# Mutating a minibinder against a Caldithrix response regulator

The target is a response regulator from Caldithrix sp.

Target sequence: MSTHKVLIVEDDDAFLPLIKLALRDFDFDIDVANGGNSALGKISENEYELVISDYRLPEVHGLDILKAAKQRNQECKAVLITAANADMLNTELENINLLGFIQKPLSPMELRRLVSIAF

Starting binder: NPSSANLTPEEREEKRRELRELREFYRDVMELYRKEGPKSPRMRERLGEALRKAKREIAEVAALL

Structure prediction before any mutation:
């Protein structure tokens, strides 16, 4: 059984247990980055099949992280987490395999449903 | 119950499944809250927000049944 490699990018580590709870039934090998530069470093060293990233990060925009991950692995899927209402989203998401957005406060069930589309 | 009269059998089964899943996640988030909340005010705040959201979701789905 193959394990899927996943990157979680979240600078507020208080959401990490909720994200992991949502993913507990998937066969995932999870790396965690607590900021944009850490995430880019991990992407330079690894191919990820899924990236779950905060939309706003202190160093790097979440979209740039997703673009880097897709450049490294064209099949990489994405979920963006945002505090904003969102309308966020527009044509900049072309060429990203986006499963969807999740608005904070985080619902583990909502995240699980999005990830289940692909996994 | 007028609310439940409007659902097809398939829709009702889907809502019952959804309600069971929401209650399971609520219980699991409550366990995280009890374990992790005392360690950090930030953790307590975020898990508390998730619990309140899950409680609202449960109430909304239950009202359809």
């Amino acid at each position: 059984m193959s394990t899927h490699k996943v990157l979680i990018v979240e600078d507020d580590d208080a959401f990490l247990p909720l994200i992991k709870l949502a993913l507990r039934d998937f066969d995932f090998d999870i790396d965690v980055a607590n900021g944009g530069n850490s995430a880019l470093g991990k992407i330079s060293e690894n191919e990820y099949e899924l990236v779950i990233s905060d939309y706003r990060l202190p160093e790097v925009h979440g979209l740039d992280i997703l673009k880097a991950a897709k450049q490294r692995n064209q099949e990489c899927k994405a979920v963006l987490i945002t505090a904003a209402n969102a309308d966020m989203l527009n044509t900049e998401l072309e060429n990203i395999n986006l499963l969807g957005f999740i608005q904070k406060p985080l619902s583990p069930m909502e995240l699980r449903r999005l990830v289940s589309i692909a996994f | 119950n007028p609310s439940s009269a409007n659902l097809t059998p398939e829709e009702r089964e889907e809502k019952r499944r959804e309600l069971r899943e929401l209650r399971e996640f609520y219980r699991d988030v409550m366990e995280l809250y009890r374990k992790e909340g005392p360690k950090s005010p930030r953790m307590r705040e975020r898990l508390g927000e998730a619990l309140r959201k899950a409680k609202r979701e449960i109430a909304e789905v239950a009202a359809l049944l």

All structures and binding changes here were computed, and none was confirmed by measurement.

## Trial 1: Asp28Pro

The Asp28Pro variant was predicted to be no different from the starting binder in binding. In binder helix 1, Asp28 had touched target Leu21 and formed a salt bridge with target Arg24. Proline kept only the Leu21 contact, so the bridge seemed dispensable. The mutation was not kept.

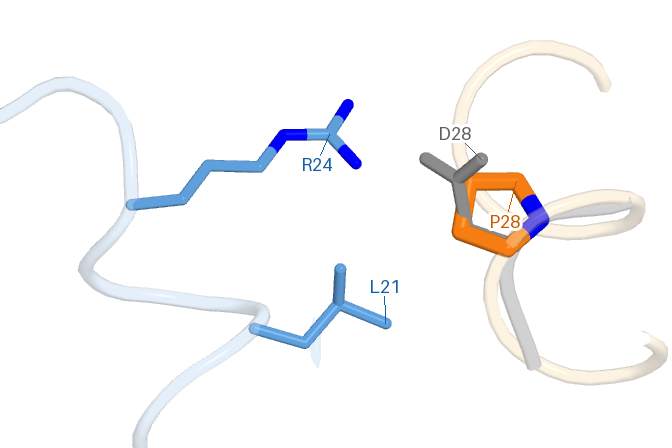
Asp28Pro beside target Leu21 and Arg24, with the old side chain gray, the new one orange and target residues blue. Here and below, any dashes link polar atoms that lie close in one sampled model; some don't hold up in repeat predictions, and the text doesn't count them.

## Trial 2: Arg42Phe

Applied to the parent sequence (the best design so far), Arg42Phe was binding-neutral in the model. In binder helix 2, Arg42 had paired with target Asp12 and touched target Ala14. Phenylalanine merely rested against Asp12, suggesting that this charge pair also added little. Arg42 stayed.

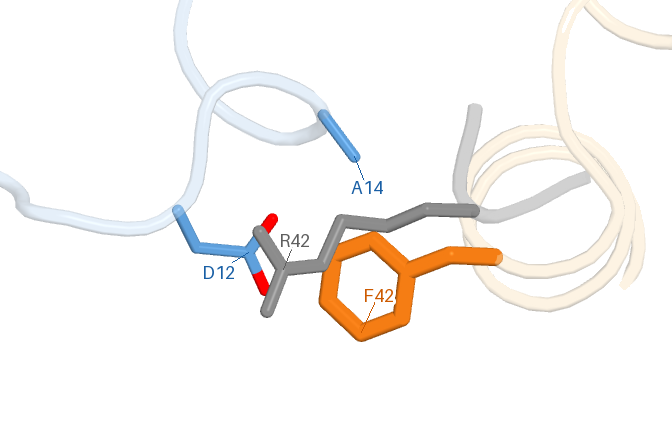
Arg42Phe with target Asp12 and Ala14.

## Trial 3: Glu24Leu

The Glu24Leu variant was predicted to bind better and became the parent sequence. Glu24, in helix 1, had no stable target contact, and leucine only grazed target Arg24. Nearby, binder Leu22 gained target Pro108, binder Glu21 moved from target Met109 toward Arg112 and Asp25, and binder Glu18 lost its salt bridge to target Arg113. The benefit may have been indirect, through a resettling of the helix.

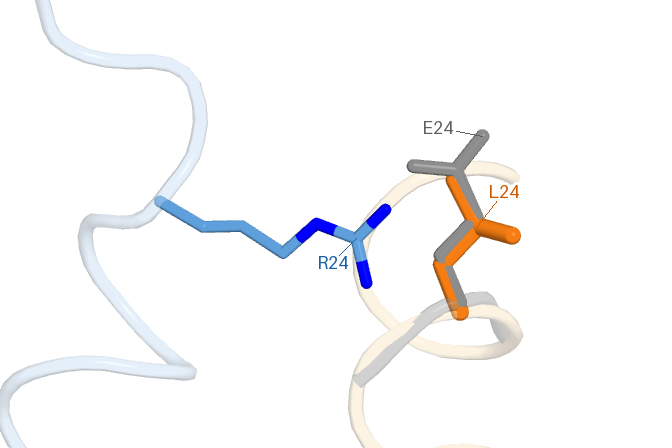
Glu24Leu near target Arg24, with the old binder overlaid on the new pose.

## Trial 4: Leu32Val + Glu60Arg

With Leu32Val + Glu60Arg, predicted binding worsened sharply, and the pair was dropped. Leu32 had lain against target Pro17, while Glu60 brushed target Met109. No reliable complex emerged. Valine is shorter and less suited to helices, but either mutation could have been responsible.

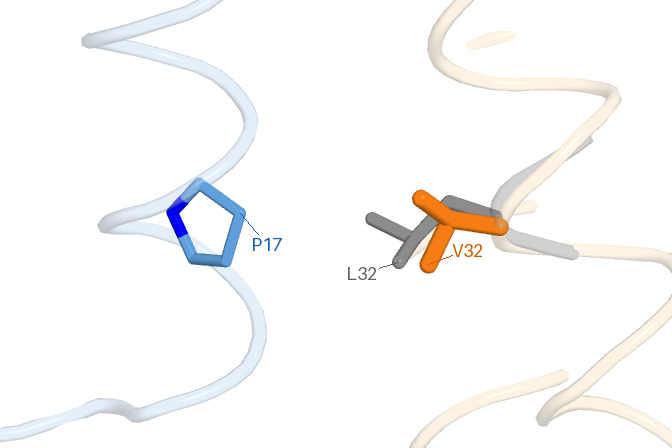
Leu32Val by target Pro17, with the variant overlaid on the earlier pose.

## Trial 5: Lys53His

Introduced into helix 2, Lys53His left the computed affinity about the same and was not kept. Lysine had touched target Ser107. Histidine added target Pro105, but binder Glu57 lost its hold on target Pro108 and Met109, perhaps cancelling the gain.

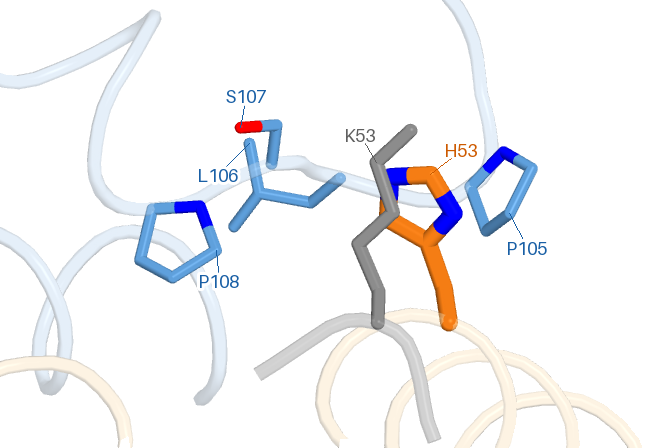
Lys53His along target Pro105, Leu106, Ser107 and Pro108.

## Trial 6: Glu21Phe + Phe25Tyr

The Glu21Phe + Phe25Tyr variant gained predicted affinity and became the parent sequence. Glu21 had sat against target Arg112 and close to the like-charged target Asp25. Phenylalanine removed that repulsion and covered target Ala22, Met109 and Arg112, a surface with plenty of nonpolar carbon. Tyr25 retained target Leu21, Ala22 and Pro108 but gave up Leu18 and Leu106. The contacts pointed toward Phe21 as the contributor, though neither mutation was tried alone.

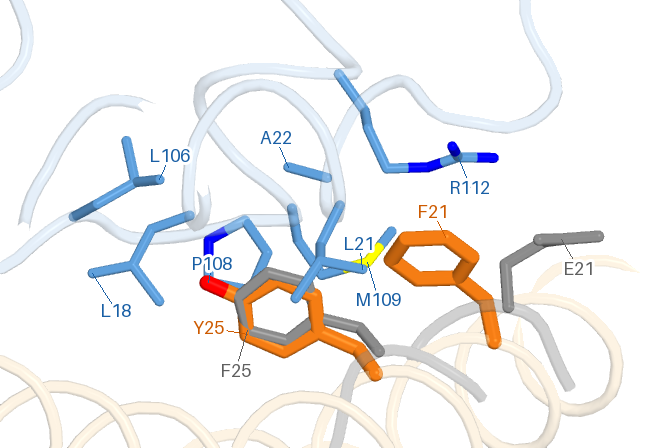
Glu21Phe + Phe25Tyr among target Leu18, Leu21, Ala22, Leu106, Pro108, Met109 and Arg112.

## Trial 7: Leu24Tyr

The Leu24Tyr variant was predicted to be as strong a binder as the parent sequence. Leucine had only skimmed target Arg24, and tyrosine found no lasting contact, consistent with a position at the interface's edge. Leu24 stayed.

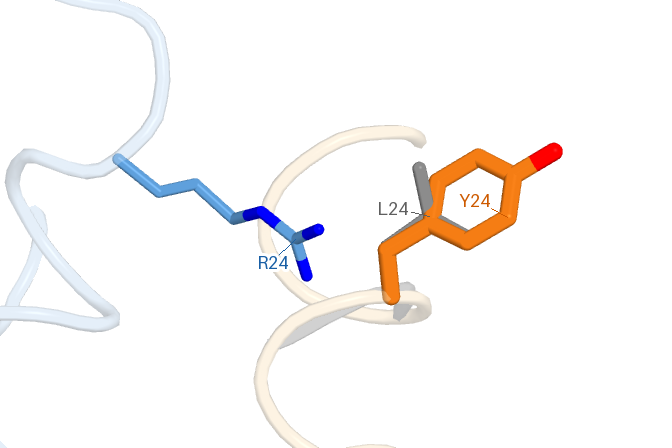
Leu24Tyr near target Arg24.

## Trial 8: Tyr25Leu

Applied to the parent sequence, Tyr25Leu strongly disfavored binding in the model and was discarded. Leucine still reached target Leu21 and Pro108 and added Met109, but both it and binder Phe21 lost target Ala22. New polar contacts from binder Lys53 did not compensate. Hydrophobicity alone seemed insufficient here, perhaps because a broad, flat ring filled the space between the target's helices better.

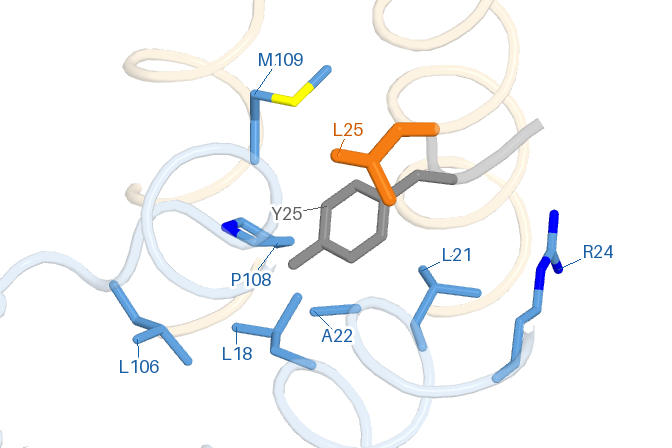
Tyr25Leu among target Leu18, Leu21, Ala22, Arg24, Leu106, Pro108 and Met109.

## Trial 9: Tyr25His + Asp28Gln

The Tyr25His + Asp28Gln variant was predicted to bind far worse and was dropped. It had no dependable pose to compare with the old contacts at target Leu21, Ala22, Arg24 and Pro108. Since position 28 had tolerated proline, the smaller, more polar ring at 25 was the likelier cause.

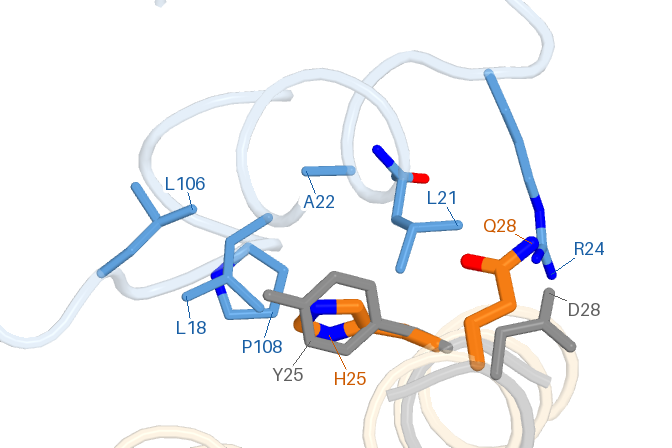
Tyr25His + Asp28Gln overlaid on the earlier pose, near target Leu21, Ala22, Arg24 and Pro108.

## Trial 10: Arg46Thr

With Arg46Thr, predicted binding held, and the parent sequence was unchanged. Threonine kept this helix 2 position's contact with target Ala14 but lost the salt bridge to target Asp12. Exposed charge pairs compete with water, which may explain the negligible cost.

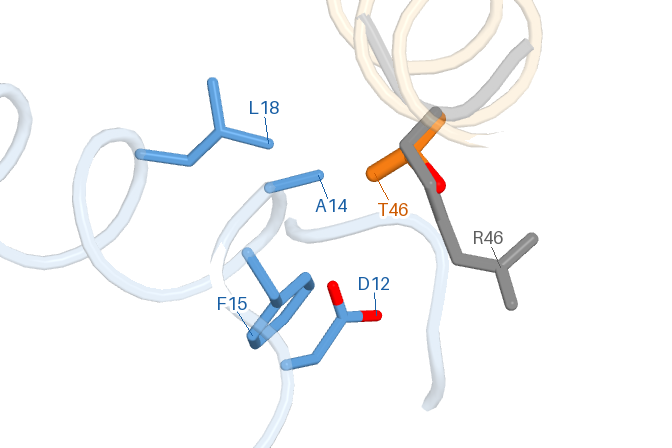
Arg46Thr with target Asp12, Ala14, Phe15 and Leu18.

## Trial 11: Asp28Glu + Leu32Arg + Glu57Gln

Together, Asp28Glu + Leu32Arg + Glu57Gln severely compromised the computed affinity and were discarded. Glu28 lost the bridge to target Arg24, Arg32 put a charge against nonpolar target Pro17, and Gln57 kept the hydrogen bond to target Ser107. Binder Tyr25 and Ala50 also lost target Ala22 and Leu18, respectively. That loosened packing may have mattered, but no single mutation could be blamed.

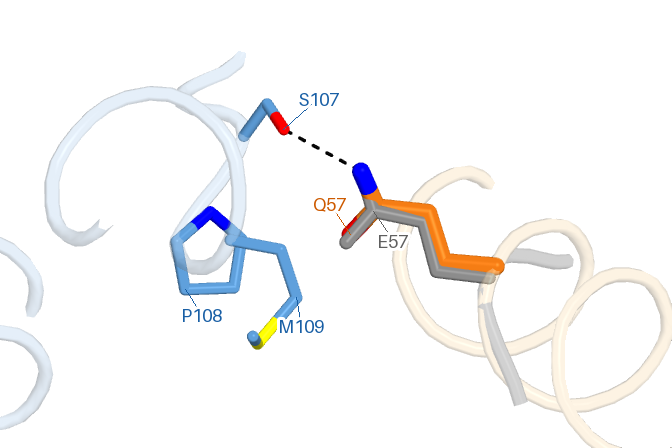
Glu57Gln with target Ser107, Pro108 and Met109.

## Trial 12: Arg42Trp + Glu57Asn

The Arg42Trp + Glu57Asn variant lost much of its predicted affinity and was not kept. Arg42 had bridged to target Asp12 and Asp13, and Glu57 had hydrogen-bonded to target Ser107. The variant could not be placed with confidence. Position 42 had accepted phenylalanine earlier, leaving tryptophan's extra bulk or asparagine's shorter reach as possible causes.

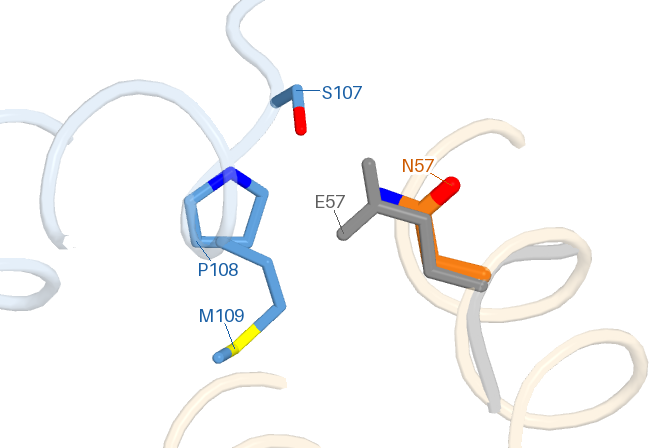
Glu57Asn overlaid on the earlier pose, by target Ser107, Pro108 and Met109.

## Trial 13: Phe21Val + Asp28Glu + Ala50Asp

The Phe21Val + Asp28Glu + Ala50Asp variant was predicted to be a much weaker binder than the parent sequence and was dropped. No trustworthy pose was found. Valine removed the ring covering target Ala22, Met109 and Arg112, glutamate lengthened the partner of target Arg24, and aspartate introduced charge where alanine had met target Leu18. Their effects could not be separated.

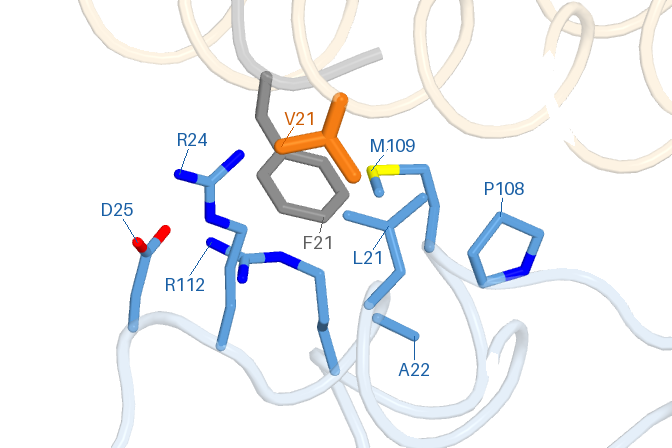
Phe21Val near target Ala22, Asp25, Met109 and Arg112.

## Trial 14: Tyr25His + Met43Thr

Applied to the parent sequence, Tyr25His + Met43Thr heavily disfavored modelled binding and was discarded. His25 touched target Pro108 and Met109 but let go of Leu21 and Ala22. Met43 had rested on target Asp13 and Ala14, whereas threonine only brushed Ala14. The result again fitted a need for a larger ring at 25, though Thr43 may have contributed.

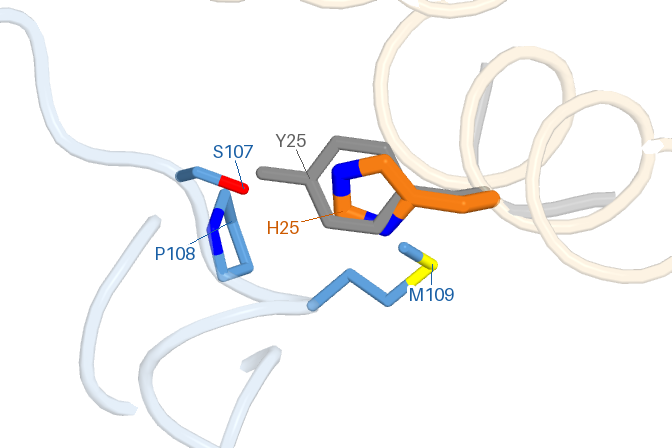
Tyr25His by target Ser107, Pro108 and Met109, with the old binder overlaid on the new pose.

## Trial 15: Asp28Arg + Val29Phe

The Asp28Arg + Val29Phe variant was predicted to bind far worse and was not kept. Arg28 turned the salt bridge with target Arg24 into a meeting of positive charges. Phe29 touched target Leu18, as valine had, while binder Arg42 lost its bridge to target Asp12 and binder Arg46 lost target Ala14. Repulsion, crowding or both may have shifted the binder.

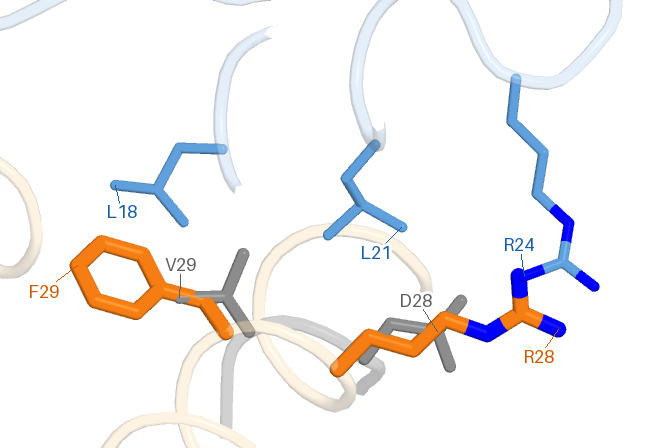
Asp28Arg + Val29Phe against target Leu18, Leu21 and Arg24.

## Trial 16: Lys53Met

With Lys53Met, computed binding held, and the parent sequence stayed. Methionine retained target Pro105 and Ser107 but lost Leu106, while binder Glu57 gained target Pro108 and Met109, including a backbone hydrogen bond to the latter. Lysine's charge appeared unnecessary.

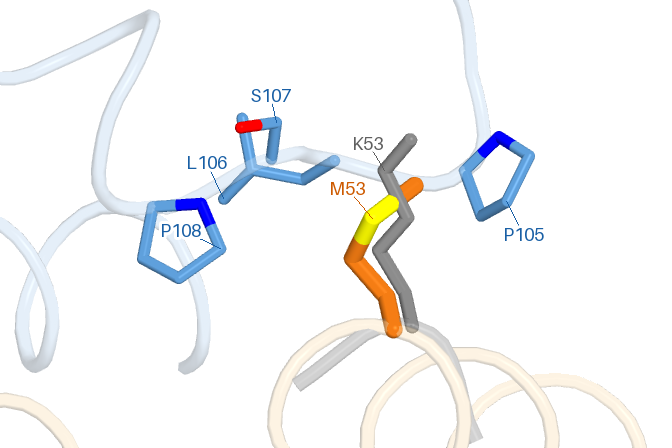
Lys53Met along target Pro105, Leu106, Ser107 and Pro108.

## Trial 17: Leu22Met + Lys53Glu + Glu57Pro

Introduced together, Leu22Met + Lys53Glu + Glu57Pro reduced the predicted affinity and were dropped. Met22 kept target Met109 and added Pro108, but Glu53 retained only target Pro105, and Pro57 had no stable contact. Losing the hydrogen bond to target Ser107, or distorting helix 2 with proline, may have outweighed the added packing.

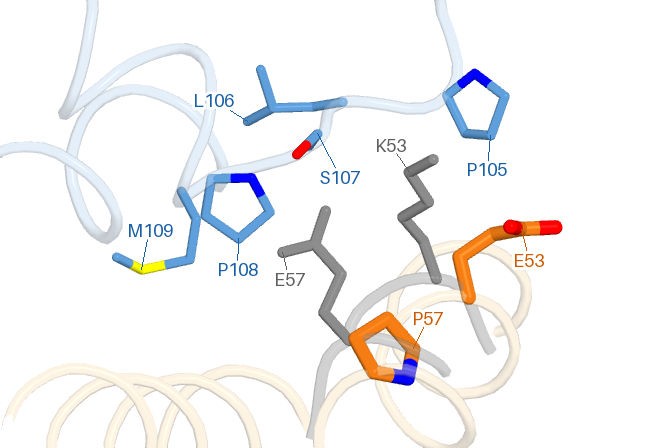
Lys53Glu + Glu57Pro along target Pro105 through Met109.

## Trial 18: Arg46Thr + Leu47Tyr + Lys53Met

The Arg46Thr + Leu47Tyr + Lys53Met variant gained predicted affinity and became the parent sequence. Tyr47 kept leucine's contact with target Leu18, extended to target Ala14 and hydrogen-bonded to its backbone, although binder Met43 lost Ala14. Thr46 and Met53 behaved as they had individually, including the extra Glu57 contacts. Since each had been neutral alone, Tyr47 was the likeliest contributor, though it may have depended on them.

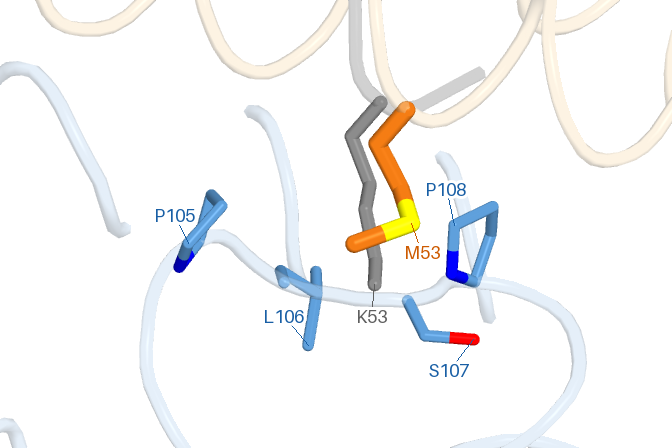
Lys53Met beside target Pro105, Leu106, Ser107 and Pro108.

## Trial 19: Tyr25Arg + Arg27Lys + Tyr47Arg

The Tyr25Arg + Arg27Lys + Tyr47Arg variant was predicted to be a far weaker binder than the parent sequence and was discarded. It yielded no convincing complex. Lys27 preserved a positive charge that had sat near target Arg24, while the arginines replaced rings that had covered nonpolar target residues, including Leu21 and Leu18. Those replacements were the more plausible cause.

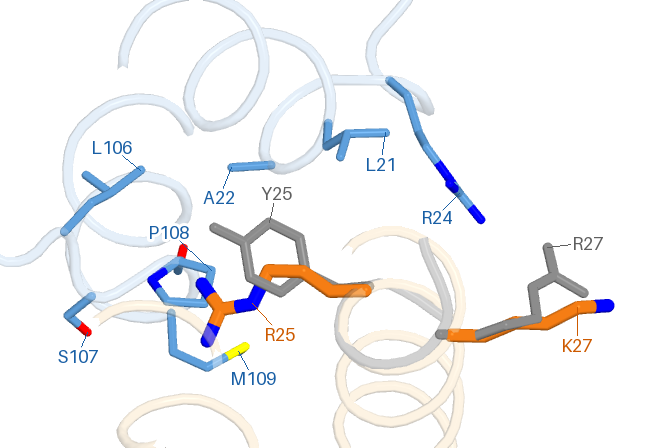
Tyr25Arg + Arg27Lys overlaid on the earlier pose, near target Leu21, Ala22, Arg24 and Pro108.

## What this target wants

The best design came from trial 18 and carried Glu21Phe + Glu24Leu + Phe25Tyr + Arg46Thr + Leu47Tyr + Lys53Met. It was predicted to bind far better than the starting binder, with a confidently modelled interface.

Final binder: NPSSANLTPEEREEKRRELRFLRLYYRDVMELYRKEGPKSPRMRETYGEALRMAKREIAEVAALL

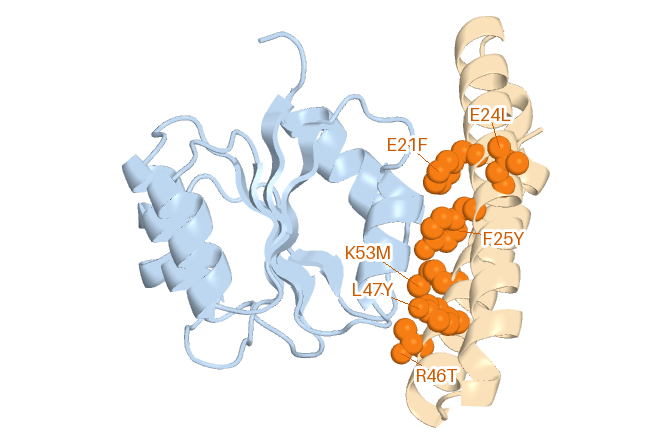
The final complex, with the target pale blue, the binder pale orange and the changed side chains as orange spheres.

The predictions favor aromatic coverage of the target's nonpolar surface. Binder position 25 had the clearest preference: tyrosine or phenylalanine against target Leu21, Ala22 and Pro108. The best design also placed Phe21 over target Ala22, Met109 and Arg112, and Tyr47 over target Leu18 with a hydrogen bond to the Ala14 backbone. Leucine or tyrosine suited peripheral position 24.

Results from combined mutations tentatively favor keeping binder Val29 and Ala50 compact and nonpolar against target Leu18, Leu32 by target Pro17, and Glu57 within hydrogen-bonding reach of target Ser107. Salt bridges from positions 28, 42 and 46 were individually expendable, and position 53 accepted lysine, histidine or methionine.

The predictions argue against leucine at 25 and, less directly, against histidine there, charge on the nonpolar patch, arginine at 28 facing target Arg24, and proline at 57.